The binder covers a patch of strands and neighboring loops on the ChsH2 C-terminal OB-fold domain-containing protein from Shouchella, where aromatic and aliphatic side chains lie among polar and positively charged ones. Our 74-residue minibinder meets this surface with a helix, strands and loops. All structures and changes in binding here are computed, and none is confirmed by measurement.

Target sequence: MNMPASRCPDCGRLFHSGKSYCPDCDRDTLDSIDLNGKGNVYSYTEIYAAPKRFAQQAPYLIVLVEMEHGLRVTGRMLNGPVQIGDRVELHKVENHCYYFAAL

Starting binder: GPPADEEIKPTVKTDDPYHKREIAREFAEGILRVFYGEPLEPELVEIERGNIFIFRVRFRGKWIVVKITIEILN

Predicted complex (target, then binder):
Amino acid sequence: MNMPASRCPDCGRLFHSGKSYCPDCDRDTLDSIDLNGKGNVYSYTEIYAAPKRFAQQAPYLIVLVEMEHGLRVTGRMLNGPVQIGDRVELHKVENHCYYFAAL
Amino acid sequence: GPPADEEIKPTVKTDDPYHKREIAREFAEGILRVFYGEPLEPELVEIERGNIFIFRVRFRGKWIVVKITIEILN
């Protein structure tokens, strides 16, 4: 899927969706845009022993993705395994969490 | 509680101290989104041995601590 995002009309800086102002320009209105949801795994970690509240969903594979448009987004992989450099695409956003799948 | 009793060790291809700090912040933010469902903004409060980053954030009357250890991919 495309990634919903915000862009400052003055400086062009990109932000995650839901950001309401640009701190560099003191703008309080940002443009809503959709960006390419594809990127590469920049870094990852795997969490096997989650706190007991979250143990039912372990293991968690957390990725930092460098999106093709330059934003870096941290999310969760829907399936693994993963290596640095792997191609991934945004699959869904739920409860402020980005979910990626391998291409 | 938070994943404080779990080792979070992202692997990166850089040894620049500033770059490690930013990656650690991005993982701390991401971990908080995964476990608390909120776009929290954690504060870096300690760096140990140049690669262990300790963050904290206030959430619903409690302090949450997230420890991120950055490891360099050889």

## Valine in the first helix

Suppose we could order the Val34Leu variant: would it bind better or worse than the starting design? Neither; predicted binding is about the same. Valine rests on the target's Tyr60 and Ile62, while leucine keeps only Tyr60. A slightly larger aliphatic group seems tolerated, but we keep the starting design.

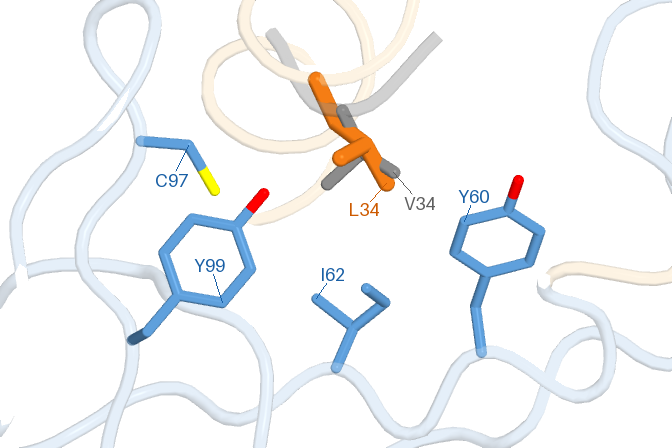
Val34Leu near the target's Tyr60 and Ile62, with the old side chain gray, the new one orange and target residues blue. Dashes in these pictures mark polar contacts in a single prediction; the discussion ignores those that don't recur across predictions.

## Threonine in the second strand

Should we expect Thr11His to keep, gain or lose binding? It is likely to keep it. Histidine retains the backbone hydrogen bond to the target's Ser43 and adds packing and backbone pairing with Tyr44. The binder's His19 meanwhile loses the target's Tyr42, which may cancel the gain. Threonine stays.

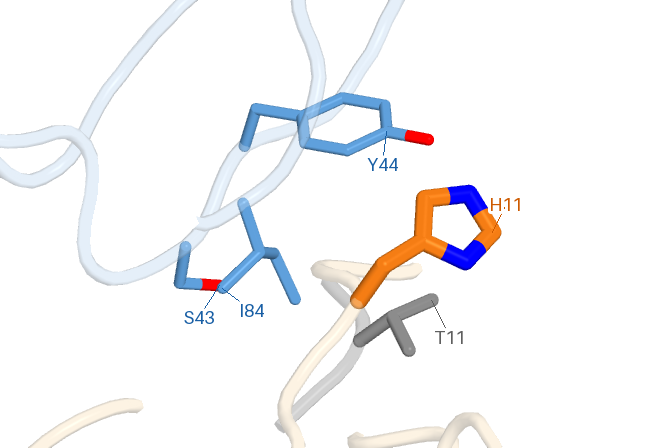
Thr11His beside the target's Ser43, Tyr44 and Ile84.

## Strand and helix together

Is there any benefit from Thr11Ile + Gly30Arg? None; the pair is a predicted liability. Isoleucine makes the same target contacts as histidine did. Arginine, replacing a glycine that only grazed the target's Thr74, packs against Ile62 and Thr74 and hydrogen-bonds to Thr74 and His96. However, the binder's Glu26 loses the target's Arg72 and Thr74. Crowding by arginine is plausible, though untested alone, and we discard both mutations.

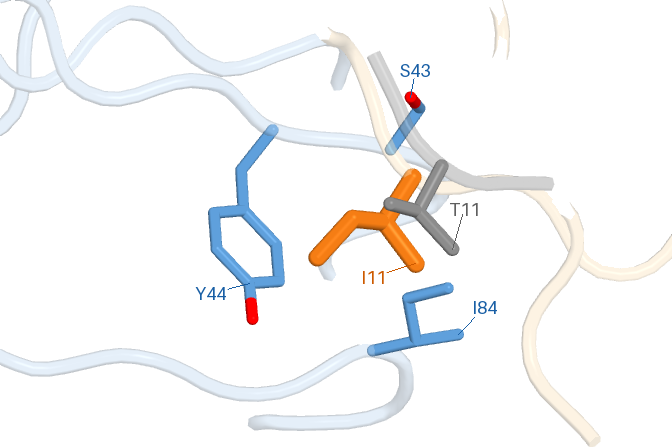
Thr11Ile beside the target's Ser43, Tyr44 and Ile84.

## Glutamate and proline

How would Glu26Gln + Pro39Val change engagement with the target? It strengthens it in the model. Glutamine keeps packing on the target's Leu64 but gives up the Arg72 salt bridge and the Thr74 hydrogen bond. In the loop after the helix, proline touched only the target's His96; valine also reaches His16 and Gly18. Broader loop packing may outweigh the lost charge pair, but we cannot divide the credit. Carrying both mutations, this becomes the best design so far.

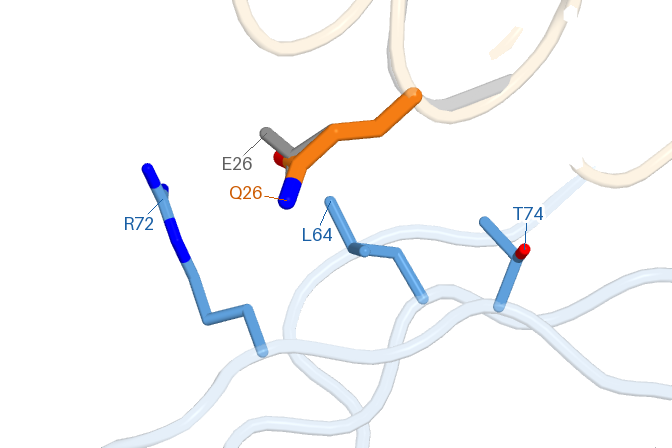
Glu26Gln near the target's Leu64, Arg72 and Thr74.

## The fourth strand

Does Ile54Val help, hurt or make no difference? It is predicted to be neutral. Neither side chain makes lasting contact with the target, so removing one carbon here probably matters little. We leave it behind.

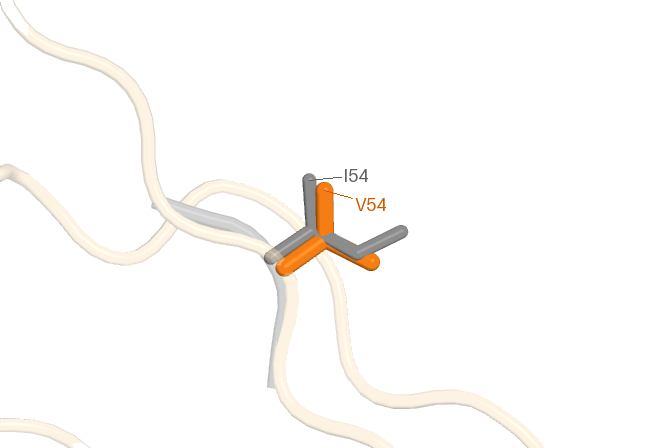
Ile54Val, with no target residue close enough to draw.

## Glutamate in the first strand

Does Glu7Leu outperform the best design so far? No, they perform alike in the prediction. Neither glutamate nor leucine engages the target steadily, so the added hydrophobic surface seems to have no partner. Glutamate remains.

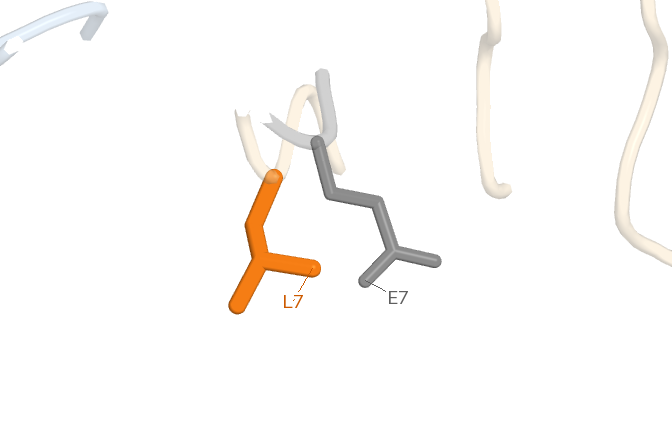
Glu7Leu, with no target residue near enough to show.

## Threonine and phenylalanine

Would an order for Thr11Ala + Phe35Tyr buy us a better or a worse binder? Neither, by the computed comparison. Alanine keeps the backbone bond to the target's Ser43 but loses the pairing with Tyr44. Late in the helix, tyrosine still lies against the target's Phe54 and Tyr60, exchanging Ile47 and Ala50 for Pro51. Either aromatic ring appears acceptable there. We adopt neither mutation.

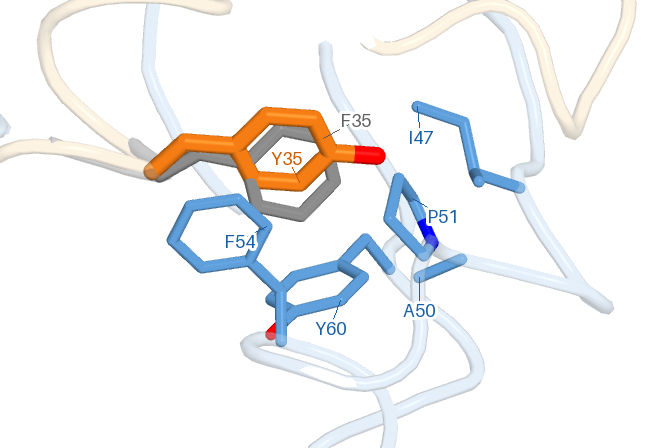
Phe35Tyr among the target's Ile47, Ala50, Pro51, Phe54 and Tyr60.

## Isoleucine and glutamate

What should we expect of Ile8Arg + Glu41Ala: binding kept, gained or lost? A large loss is likely. In the first strand, isoleucine packed against the target's Ile47; in the loop, glutamate formed a salt bridge with the target's Lys19. Neither replacement finds a steady partner. Losing the hydrophobic contact, the charge pair or both could explain the drop, and the variant is set aside.

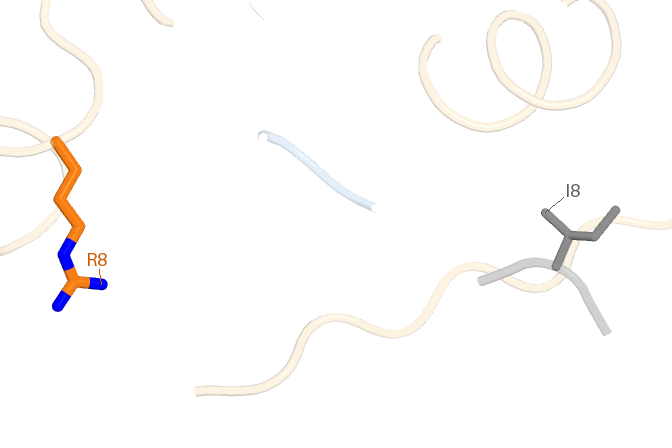
Ile8Arg, with the old binder laid onto the new pose and no target residue close enough to draw.

## The middle of the helix

Does Phe27Ile offer any benefit? No, it is a severe predicted liability. Phenylalanine spreads across the target's Ser43, Tyr44, Thr45, Ile62, Val63 and Leu64, whereas isoleucine merely brushes Thr45, Leu64 and Thr74. Being hydrophobic is apparently not enough without the ring's reach and flat face. Phenylalanine stays.

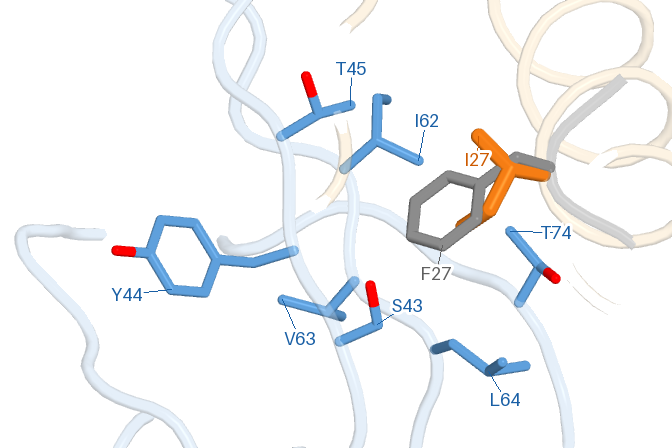
Phe27Ile facing the target's Ser43 to Thr45 and Ile62 to Leu64.

## Arginine early in the helix

What does Arg21Glu do to engagement? It greatly strengthens modelled engagement. Neither residue contacts the target steadily, yet the binder settles into a different position. Its Glu6 gains a salt bridge to the target's Arg53, its Ile8 reaches Pro51 and its Pro10 reaches Ile47, while backbone bonds from its Lys9 and Thr11 to the target's Ser43 to Thr45 stretch are lost.

Local contacts do not explain why this happens; the charge reversal might act at a distance or within the binder. Added to Glu26Gln + Pro39Val, it gives the new best design so far.

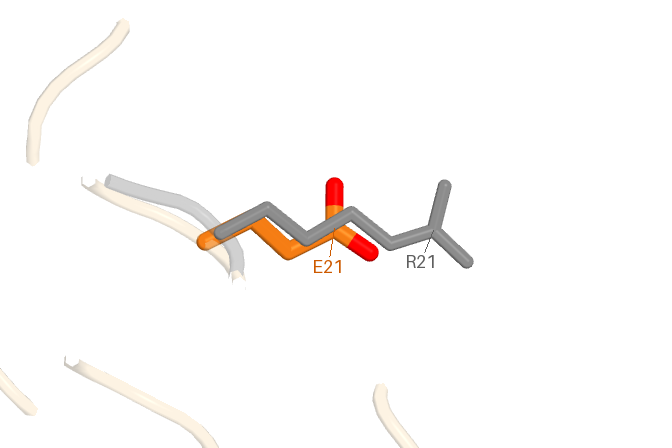
Arg21Glu, with no target residue within drawing range.

## The helix and its following loop

Is Arg33Glu + Gly37Phe helpful, harmful or neutral? Very harmful, the prediction says. Arginine engaged the target's His16, Thr74 and His96; the shorter glutamate holds only His16. Phenylalanine packs on the target's Asn95, which glycine hardly touched. The binder also shifts, losing its Glu6 salt bridge and Ile8 packing. Either mutation could be responsible, and both are dropped.

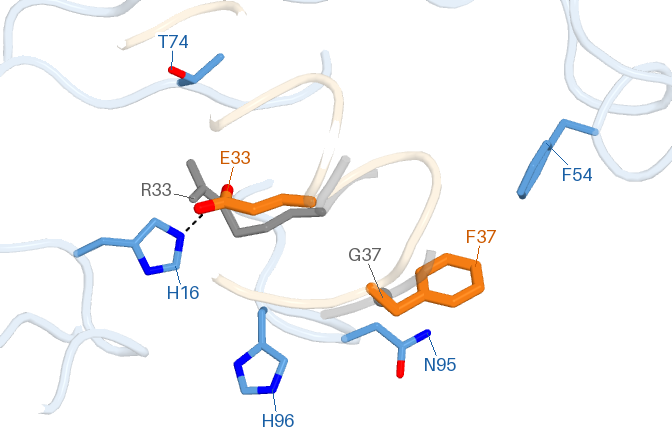
Arg33Glu + Gly37Phe near the target's His16, Thr74, Asn95 and His96.

## A ring at position 34

Can Val34Tyr outperform the best design so far? No, it is predicted to underperform badly. Valine now sits against the target's Tyr60, Ile62 and Arg76. Tyrosine loses Ile62, adds Cys97 and Tyr99, and hydrogen-bonds to Arg76, but the binder moves, and its Glu6 and Ile8 lose their partners. Leucine was tolerated in the starting design, so the ring may exceed the room available in this arrangement. We keep valine.

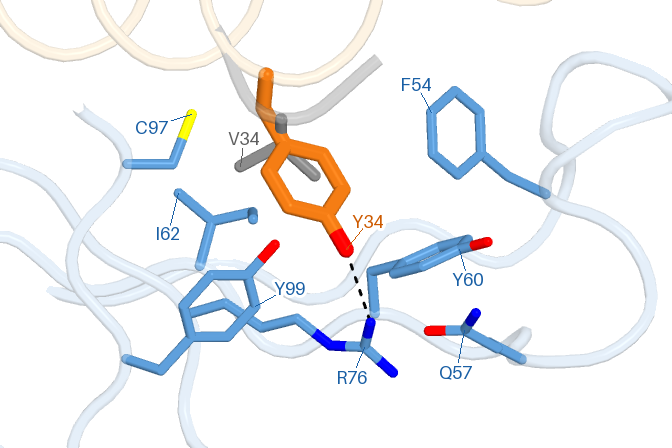
Val34Tyr among the target's Tyr60, Ile62, Arg76, Cys97 and Tyr99.

## Lysine and valine

If we ordered Lys13Ala + Val34Met, should we expect better or worse binding? Much worse; predicted binding drops sharply. In the second strand, lysine packed on the target's Tyr44 and paired with its backbone, while alanine only skims Ile84. Methionine trades the target's Tyr60 for Cys97, and the binder's Glu6 salt bridge disappears. A loosened strand or an overlong side chain could each contribute. Neither mutation is kept.

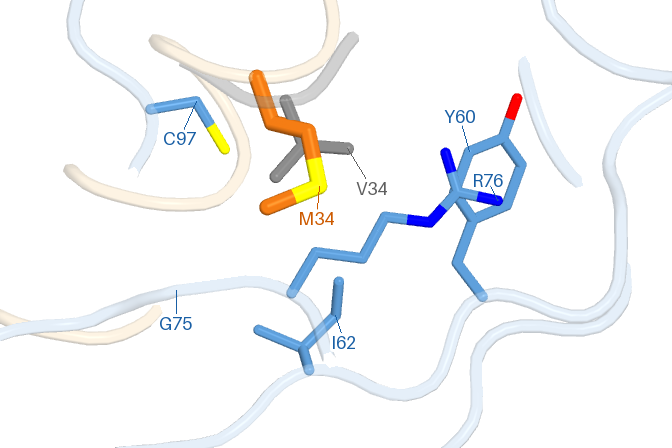
Val34Met near the target's Tyr60, Ile62, Arg76 and Cys97.

## Two charged positions

Is Glu6Leu + Arg33Asp likely to keep, gain or lose binding? It is likely to lose a great deal. Leucine touches the target's Pro51 but cannot form a salt bridge with Arg53. Aspartate retains some contact with the target's His16 and His96 but loses Thr74. Both acids tried at position 33 miss Thr74, suggesting that arginine's reach matters, although neither was tested alone. We pass over this pair.

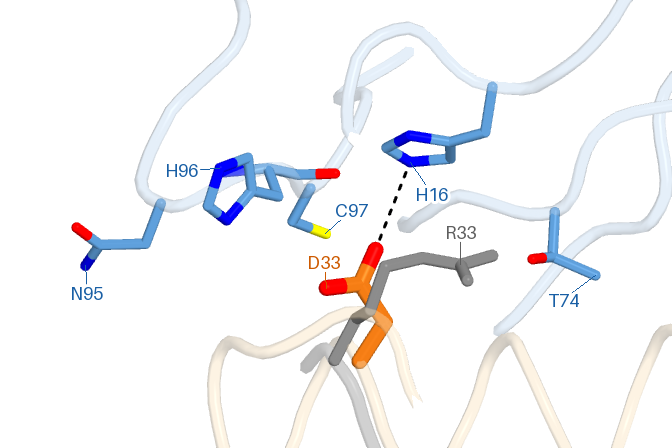
Arg33Asp near the target's His16, Thr74 and His96.

## An acid at position 27

Is anything gained from Phe27Asp? Nothing; the computed penalty is large. Phenylalanine's broad packing across the target's strands gives way to a hydrogen bond with Ser43. Placing a charge beside the target's Ile62 and Leu64 may be costly, but isoleucine also fared badly, so losing the ring is the likelier shared cause. Phenylalanine is retained.

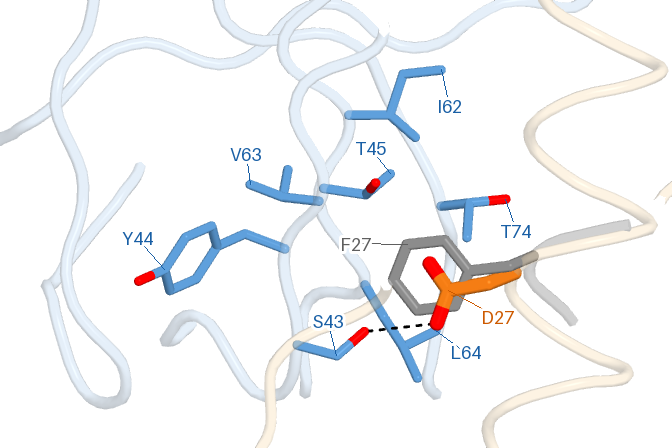
Phe27Asp facing the target's Ser43, Thr45, Ile62 and Leu64.

## Lysine and a loop glutamate

How does Lys13Glu + Glu38Asp affect engagement? It weakens it greatly in the model. Glutamate at position 13 abandons the target's Tyr44 for Ile84, while position 38 barely meets the target's His96 with either acid. The binder shifts and loses the Arg53 salt bridge. Both variants that replace Lys13 lose Tyr44, which casts suspicion on that position without isolating it. We discard the pair.

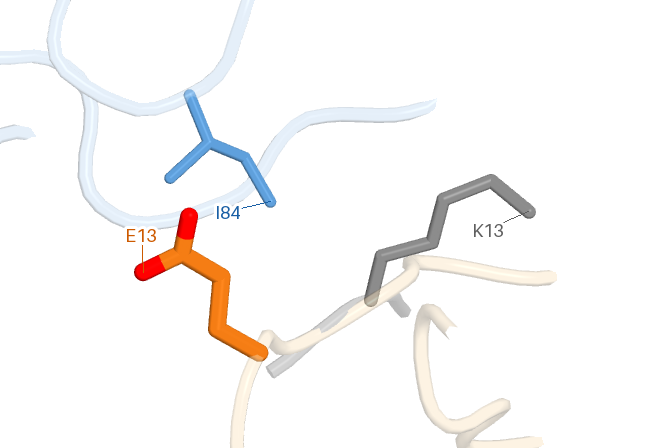
Lys13Glu near the target's Ile84, with the old binder laid onto the new pose.

## The loop before the helix

How would you rate Asp16Lys: helpful, harmful or neutral? Neutral, as predicted here. Aspartate hydrogen-bonds to the target's Tyr42 and packs against it; lysine keeps only the packing. That hydrogen bond seems dispensable, but the mutation brings no advantage and is not adopted.

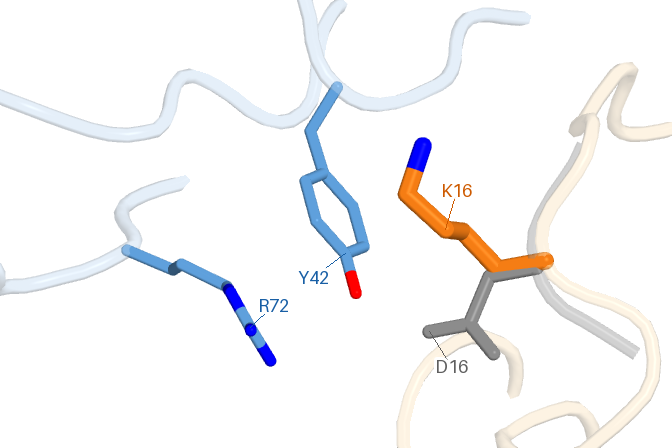
Asp16Lys near the target's Tyr42 and Arg72.

## What the target wants

The best design overall carries Arg21Glu + Glu26Gln + Pro39Val. It is predicted to bind far better than the start, with a confidently modelled interface.

Final binder: GPPADEEIKPTVKTDDPYHKEEIARQFAEGILRVFYGEVLEPELVEIERGNIFIFRVRFRGKWIVVKITIEILN

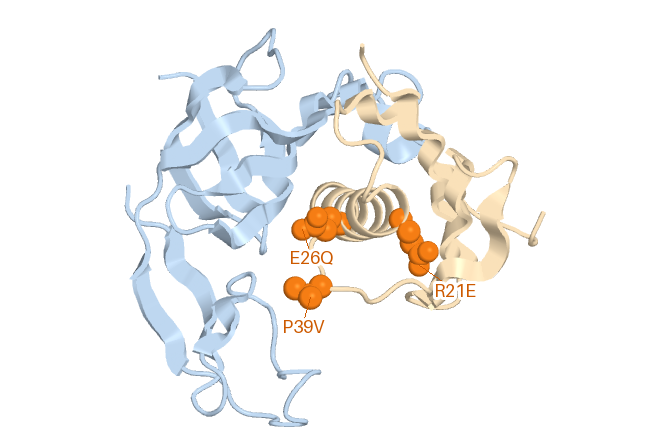
The final complex, with the target pale blue, the binder pale orange and side chains that differ from the start as orange spheres.

The predictions favor a hydrophobic center. The binder's Phe27 is the clearest requirement, covering the target's strands around Thr45, Ile62 and Leu64. Beside it, they favor a compact aliphatic residue at binder position 34, against the target's Tyr60 and Ile62, and an aromatic at 35, against its Phe54 and Tyr60.

Around that center, the evidence comes from paired mutations and is less certain. It favors binder Ile8 on the target's Ile47, Lys13 along its Tyr44, and Arg33 reaching its His16, Thr74 and His96, with the binder's Glu6 and Glu41 facing the target's Arg53 and Lys19. Gln26 and Val39 are favored together, and Glu21 strongly so despite making no steady contact.

The predictions argue against shrinking the ring at position 27, putting tyrosine at 34, or stripping away the peripheral charge pairs. Above all, they favor keeping the whole binder well seated, since new contacts at one residue can come with larger losses elsewhere.